Interviewer: What is the target, and where is its site?

Designer: It is a bacterial lipoyl-binding domain-containing protein. The site spans strands and loops, mixing acidic and hydrophobic side chains.

Interviewer: The target sequence is: MTTPVVLPQLTETMEEATITSWHKKPGDTVAKREILFEVETDKMTMEVEAIDAGVLCEILVRESEIAVVGQTVAKLADSAQGC

The starting antibody Fv, numbered sequentially along each chain, is: VH: QVQLQQSDAELVKPGASVKISCKASGYSFTYNQFHWVKQKPEQGLEWIGYIVVEVDYTKYNEKFKGKATLTADKSSSTAYMQLNSLTSEDSAVYFCKMFRLDYWGQGTTLTVSS VL: DIVMTQSQKFMSTSLGNRVSVTCKASQNITKLLAWFQQKPGQSPKTLIYSTSKRASGVPDRFTGSGSGTDFTLTINNVQSEDLAEYFCQQYKKTPLTFGGGTKLEIK

Backbone model:
Amino acid sequence: MTTPVVLPQLTETMEEATITSWHKKPGDTVAKREILFEVETDKMTMEVEAIDAGVLCEILVRESEIAVVGQTVAKLADSAQGC
Amino acid sequence: QVQLQQSDAELVKPGASVKISCKASGYSFTYNQFHWVKQKPEQGLEWIGYIVVEVDYTKYNEKFKGKATLTADKSSSTAYMQLNSLTSEDSAVYFCKMFRLDYWGQGTTLTVSS
Amino acid sequence: DIVMTQSQKFMSTSLGNRVSVTCKASQNITKLLAWFQQKPGQSPKTLIYSTSKRASGVPDRFTGSGSGTDFTLTINNVQSEDLAEYFCQQYKKTPLTFGGGTKLEIK
Repeated sequence: MTTPVVLPQLTETMEEATITSWHKKPGDTVAKREILFEVETDKMTMEVEAIDAGVLCEILVRESEIAVVGQTVAKLADSAQGC
Repeated sequence: QVQLQQSDAELVKPGASVKISCKASGYSFTYNQFHWVKQKPEQGLEWIGYIVVEVDYTKYNEKFKGKATLTADKSSSTAYMQLNSLTSEDSAVYFCKMFRLDYWGQGTTLTVSS
Repeated sequence: DIVMTQSQKFMSTSLGNRVSVTCKASQNITKLLAWFQQKPGQSPKTLIYSTSKRASGVPDRFTGSGSGTDFTLTINNVQSEDLAEYFCQQYKKTPLTFGGGTKLEIK
């Protein structure tokens, strides 16, 4: 079973952001509160932390691509088998 | 293999509306963004806007607000662009693309003629 | 809006030569720039993204460089199939904007 990783609303007026880097790759284990990726808005660069621990199964929005608040950008699972 | 198939060329009269389709296959439709681009023969490329299917979010180039309306239909895996109040300035080739850099539709030629 | 300028509208060269296509942004776009190739009668295809990263299947004779406001696409060892128009695009800020294009002719 996979859980979506979404782009959160990091600032009050944010609607979209460009993903500038991923700190994890598919197959990696992810700890709660570990940095998953960074984004750039028209105001600043910000880091996004994992809400839940798991294994990163898939990246849906790659580095240099635009994501919108609430959009799924990656998928986590409890284990690699759940991918 | 991702494939974007656009609807056939259109010949329409000024003042009409047209709805161009862009059908996606071989990839998850819901988790993609679809961008629309206009190209006139002697001009470059103009970005019209995009739709994020999962959250039904649209953003438009200000130049195309009121001219273009972007929608998506998950059941048919098809993105749409409607162009309203057509004039000869709207005659162009229109491309859909997934925001991944290699996935462009074949283009739809629109001719607006009196 | 960020204006992208390709000051070279036409370029002519011979097989095997090296050419450089330039693109200038009206404001800092960091490295969020792509290059597209459009052959006559075809849809554009991505050559380079993030200034210097080649898209899948693009020959290594295509290289990209620059940052901030000044960007260059370099084509080494030009081949006959490189006859095309080349566009830059910024994707730092909406509206996404393209350069006016550079047509490459091969003698």

Designer: All structures and binding outcomes here are computed, not measured. Each variant is compared with the template, the best design so far.

Interviewer: Is heavy Tyr50Asn with heavy Tyr57Phe an upgrade?

Designer: No, it's a large predicted downgrade. In the template, these CDR-H2 tyrosines hydrogen-bond to target Glu16 and Glu15, respectively, and both rest against Val68. The variant has no reliable pose, and either mutation could be responsible.

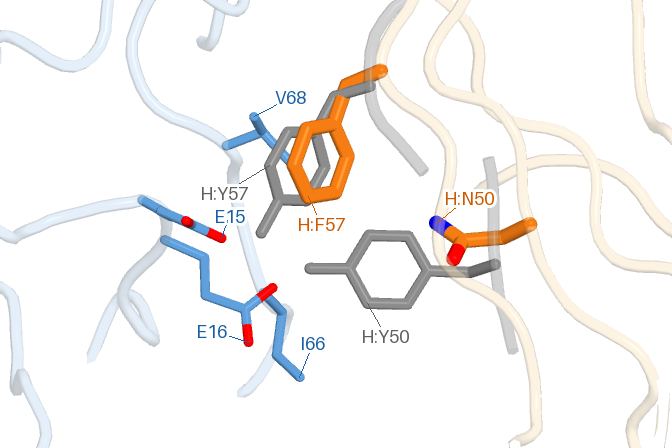
Heavy Tyr50Asn and Tyr57Phe near target Glu15, Glu16, Ile66 and Val68, with old side chains gray, new ones orange and target residues blue. Only one of the repeated predictions is pictured each time, with dashes for its possible hydrogen bonds; a bond that most other predictions lack is treated as absent in the text.

Interviewer: Assess whether heavy Tyr50Phe with heavy Tyr57Trp damages binding.

Designer: It does; predicted binding suffers badly, and the pose is uncertain. Both positions stay aromatic, which suggests that rings alone cannot replace the hydroxyls facing the target's glutamates, though tryptophan's bulk could also matter.

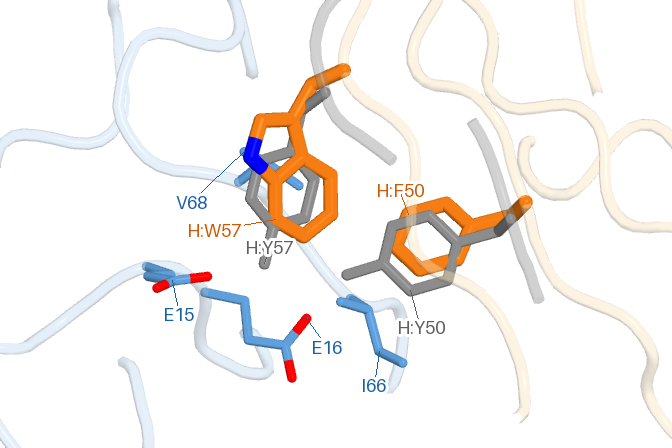
Heavy Tyr50Phe and Tyr57Trp near target Glu15, Glu16, Ile66 and Val68.

Interviewer: Would heavy Tyr57Arg hurt the binder's grip?

Designer: No, predicted binding holds steady. Arginine keeps the packing on target Val68 and trades the Glu15 hydrogen bond for one to Val69's backbone. Heavy Lys59 gains a salt bridge to Glu15, perhaps compensating. The template stays.

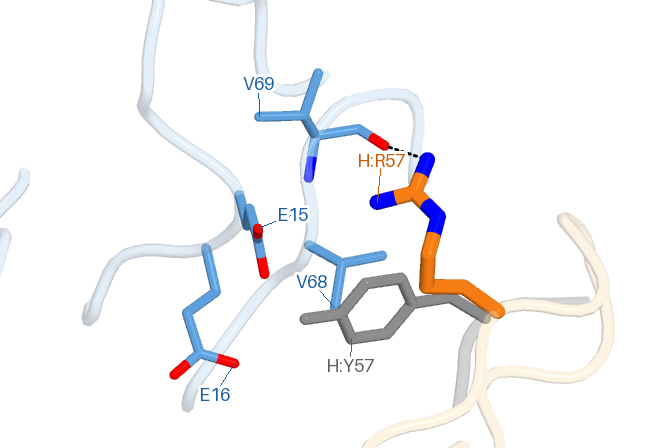
Heavy Tyr57Arg near target Glu15, Glu16, Val68 and Val69.

Interviewer: Is complex formation favoured or disfavoured by heavy Phe99Trp?

Designer: Neither, in the prediction. This CDR-H3 phenylalanine lies against target Glu65 and Ile66. Tryptophan keeps only Glu65, and heavy Gln33 loses its hydrogen bond to target Gln71. The larger ring seems tolerated but isn't kept.

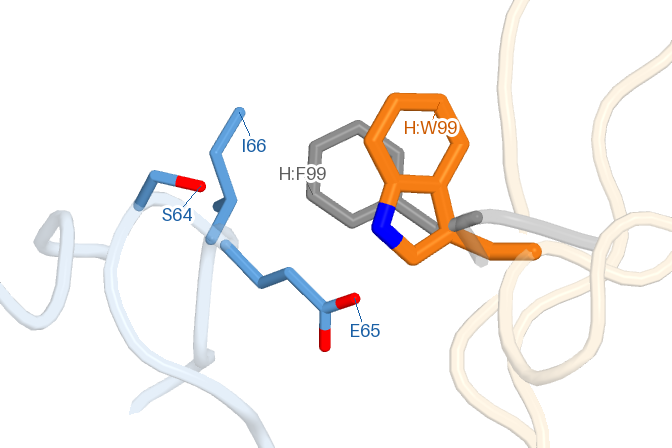
Heavy Phe99Trp near target Ser64, Glu65 and Ile66.

Interviewer: Does heavy Tyr31Ile make the association less stable?

Designer: Yes, it's predicted to be less stable. This CDR-H1 tyrosine covers target Leu60, Thr72 and Lys75. The shorter, branched isoleucine may not span that patch, but there is no dependable pose to check.

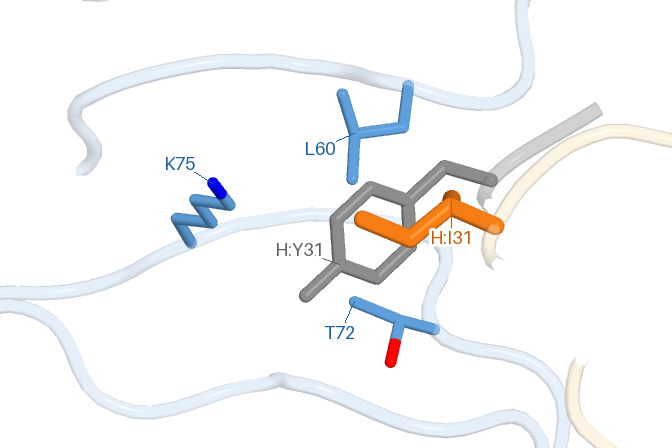
Heavy Tyr31Ile near target Leu60, Thr72 and Lys75.

Interviewer: Is heavy Tyr31Glu with heavy Val55Leu an upgrade?

Designer: No, it's a predicted downgrade, with the pose unresolved. Glutamate replaces the ring beside target Leu60 with a charge, while leucine enlarges a CDR-H2 residue touching target Gly70. This variant can't separate their effects.

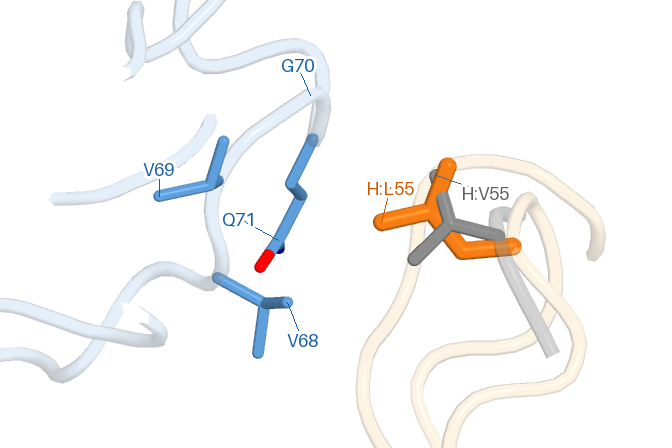
Heavy Val55Leu near target Val68, Val69, Gly70 and Gln71.

Interviewer: Assess whether heavy Lys59Tyr damages binding.

Designer: It does; modelled binding suffers severely. The lysine, in CDR-H2, forms a salt bridge with target Glu16, which neutral tyrosine cannot. No trustworthy pose emerges, but this acidic spot probably favours a positive partner.

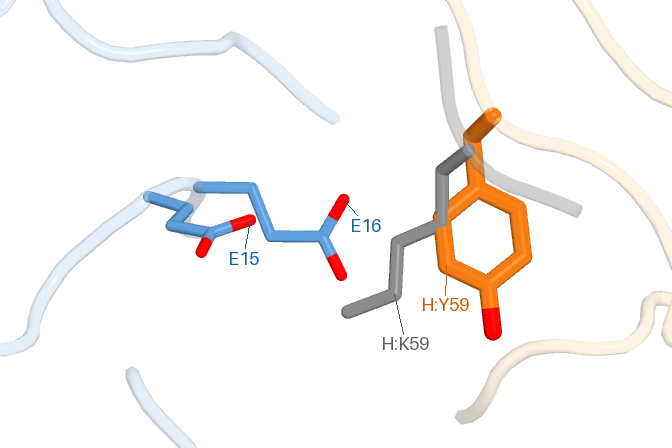
Heavy Lys59Tyr near target Glu15 and Glu16.

Interviewer: Would heavy Tyr57Asn hurt the grip?

Designer: Yes, it's expected to weaken binding greatly, and the pose is unclear. Tyrosine and arginine both lie against target Val68 while reaching a hydrogen-bond partner. Asparagine may be too short to do both.

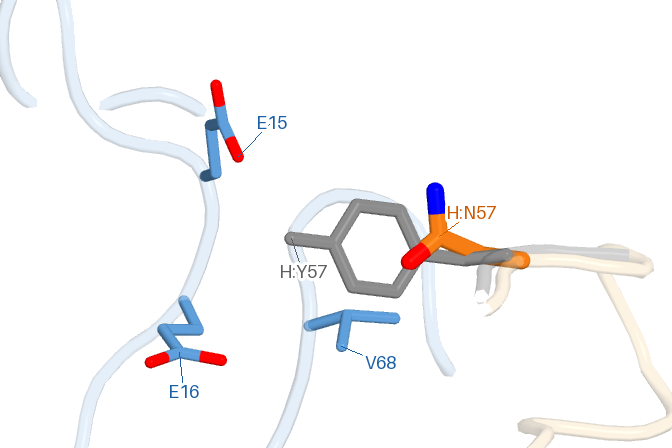
Heavy Tyr57Asn near target Glu15, Glu16 and Val68.

Interviewer: Is complex formation favoured or disfavoured by heavy Arg100Leu with light Thr94Ser?

Designer: Strongly favoured, by prediction, and this becomes the template. In CDR-H3, heavy Arg100 sits against target Arg62, two positive charges together. Leucine instead packs on Ile66, and the backbones of heavy Leu100 and Leu101 both hydrogen-bond to target Glu65. Light residue 94, in CDR-L3, only grazes target Glu16 before and after. Relieving the repulsion plausibly lets CDR-H3 settle, although neither mutation appears alone.

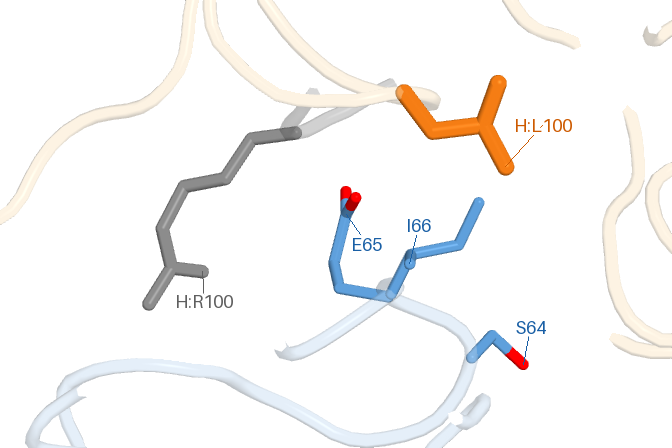
Heavy Arg100Leu near target Ser64, Glu65 and Ile66, with the old binder laid onto the new pose.

Interviewer: Does heavy Leu101Gly make the association less stable?

Designer: Yes, much less stable in the model. Leucine nestles against target Ser64 and Glu65, whereas glycine merely brushes Arg62. Both backbone hydrogen bonds to Glu65 vanish, as does heavy Leu100's contact with Ile66. Flexible glycine probably loosens the loop.

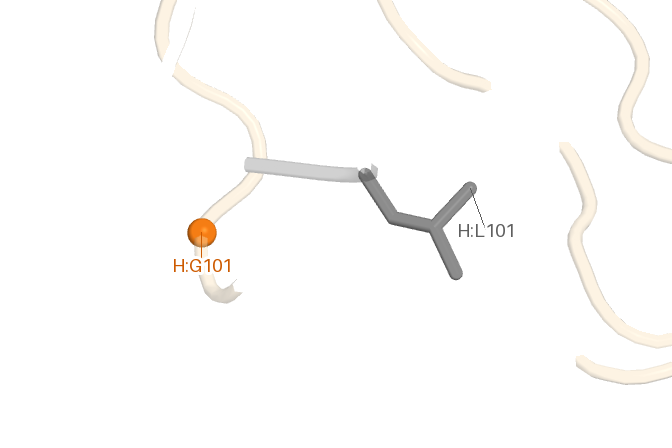
Heavy Leu101Gly, with the old binder laid onto the new pose and no target residue close enough to draw.

Interviewer: Is heavy Glu54Met with heavy Leu101Tyr an upgrade?

Designer: No, it's a steep predicted downgrade, without a credible pose. Heavy Glu54, in CDR-H2, hydrogen-bonds to target Thr72's side chain and backbone, a role methionine suits poorly. Tyrosine may also crowd leucine's place beside target Ser64 and Glu65. Either could explain the loss.

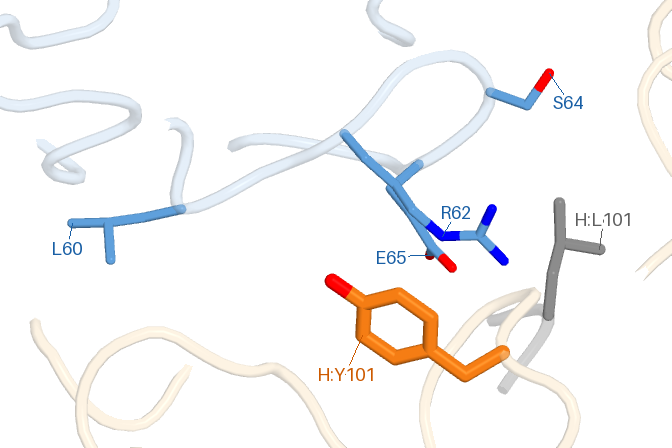
Heavy Leu101Tyr near target Leu60, Arg62, Ser64 and Glu65, with the variant laid onto the earlier design's pose.

Interviewer: Assess whether heavy Val55Leu alone damages binding.

Designer: It doesn't; predicted binding improves, making this the new template. Valine now only skims target Val68, Gly70 and Gln71, while the longer leucine packs against all three, apparently filling a gap. Light Ser94 also gains a hydrogen bond to target Glu16. This points to Tyr31Glu as the earlier pair's problem, though that template was different.

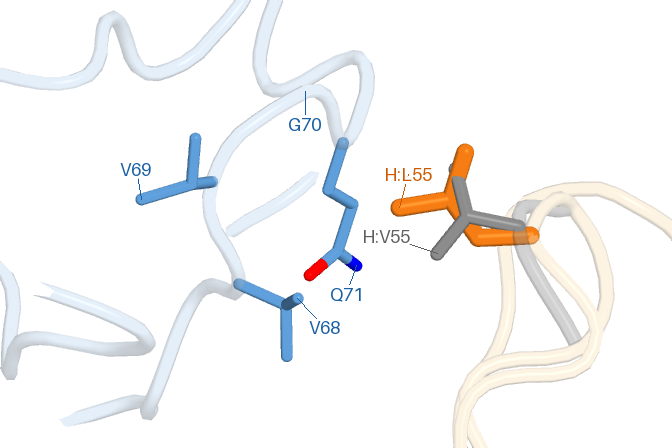
Heavy Val55Leu near target Val68, Val69, Gly70 and Gln71.

Interviewer: Would heavy Tyr31Leu with heavy Tyr57Phe hurt the grip?

Designer: Yes, it's predicted to weaken binding. Leucine keeps target Leu60 but loses Thr72 and Lys75. Phenylalanine keeps Val68 but lacks the hydroxyl for Glu15. Each does only part of a tyrosine's job, so both may contribute.

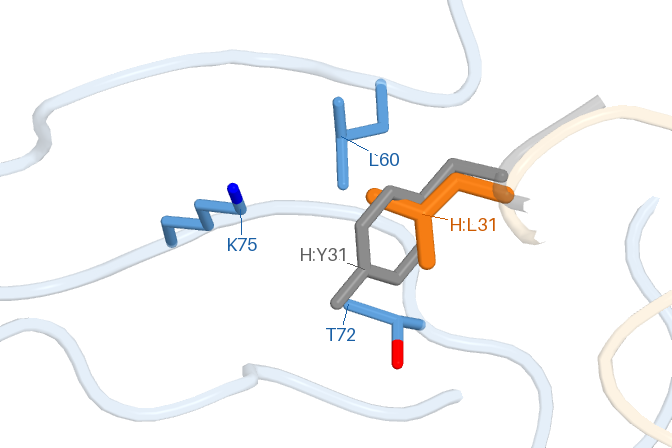
Heavy Tyr31Leu near target Leu60, Thr72 and Lys75.

Interviewer: Is complex formation favoured or disfavoured by heavy Phe99Ile?

Designer: Strongly disfavoured in the prediction. Phenylalanine now touches target Val61 and Glu65; isoleucine keeps only Glu65, and heavy Leu100 and Leu101 lose their backbone hydrogen bonds to it. Since tryptophan is tolerated on the starting template, an aromatic ring may brace this loop.

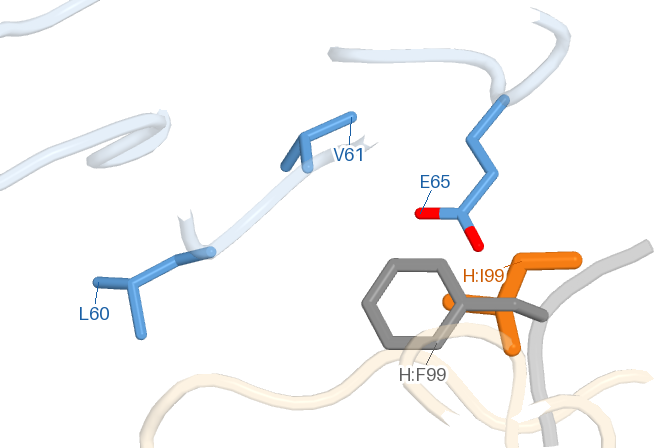
Heavy Phe99Ile near target Leu60, Val61 and Glu65.

Interviewer: Does heavy Tyr31Arg with heavy Asp102Tyr make the association less stable?

Designer: Yes, the computed association is far less stable. Arginine hydrogen-bonds to target Thr72 but leaves Leu60 and brings positive charge near Lys75. In CDR-H3, tyrosine removes aspartate's repulsion with target Glu65, but reduces its salt bridge with Arg62 to a hydrogen bond and packing. Either change could be costly.

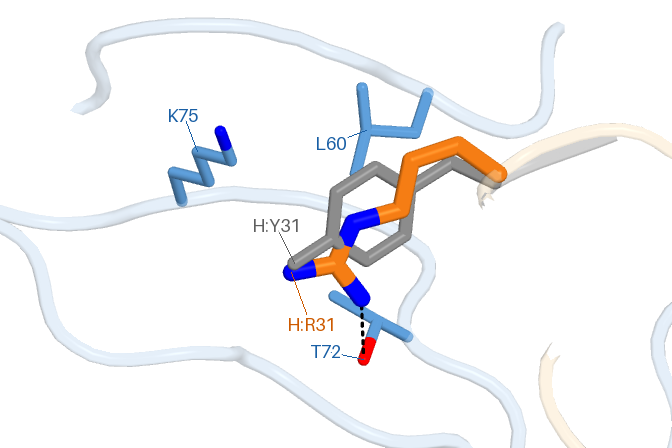
Heavy Tyr31Arg near target Leu60, Thr72 and Lys75.

Interviewer: Which design is best overall?

Designer: The one carrying heavy Val55Leu, heavy Arg100Leu and light Thr94Ser. Its predicted binding is far better than the start's, with a confidently modelled interface.

Its sequence is: VH: QVQLQQSDAELVKPGASVKISCKASGYSFTYNQFHWVKQKPEQGLEWIGYIVVELDYTKYNEKFKGKATLTADKSSSTAYMQLNSLTSEDSAVYFCKMFLLDYWGQGTTLTVSS VL: DIVMTQSQKFMSTSLGNRVSVTCKASQNITKLLAWFQQKPGQSPKTLIYSTSKRASGVPDRFTGSGSGTDFTLTINNVQSEDLAEYFCQQYKKSPLTFGGGTKLEIK

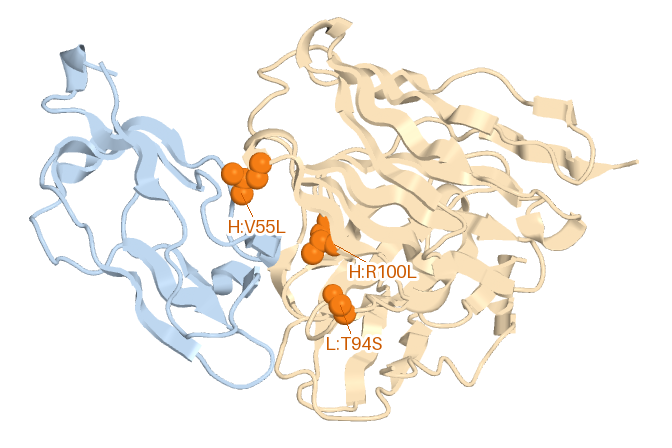
The final complex, with the target pale blue, the binder pale orange and side chains that differ from the start as orange spheres.

Interviewer: What does this target want from a binder?

Designer: The predictions favour an aromatic at heavy 99 and leucines at 100 and 101, holding the CDR-H3 backbone against target Glu65 and packing on Ile66. They favour tyrosine at heavy 31 across target Leu60, Thr72 and Lys75, and leucine at heavy 55 against Val68, Gly70 and Gln71. Target Glu15 and Glu16 suit long hydrogen-bond donors and positive charge: heavy Tyr50, Lys59, and tyrosine or arginine at 57.

Heavy Glu54 and Asp102 look worth keeping for target Thr72 and Arg62, though they and Tyr50 change only in pairs. Light Lys53 and Lys92 form modelled salt bridges with target Glu63 and Glu40, but go untested.

The predictions argue against positive charge beside target Arg62, glycine at heavy 101, isoleucine at heavy 31 or 99, a short side chain at heavy 57, and giving up heavy Lys59's charge.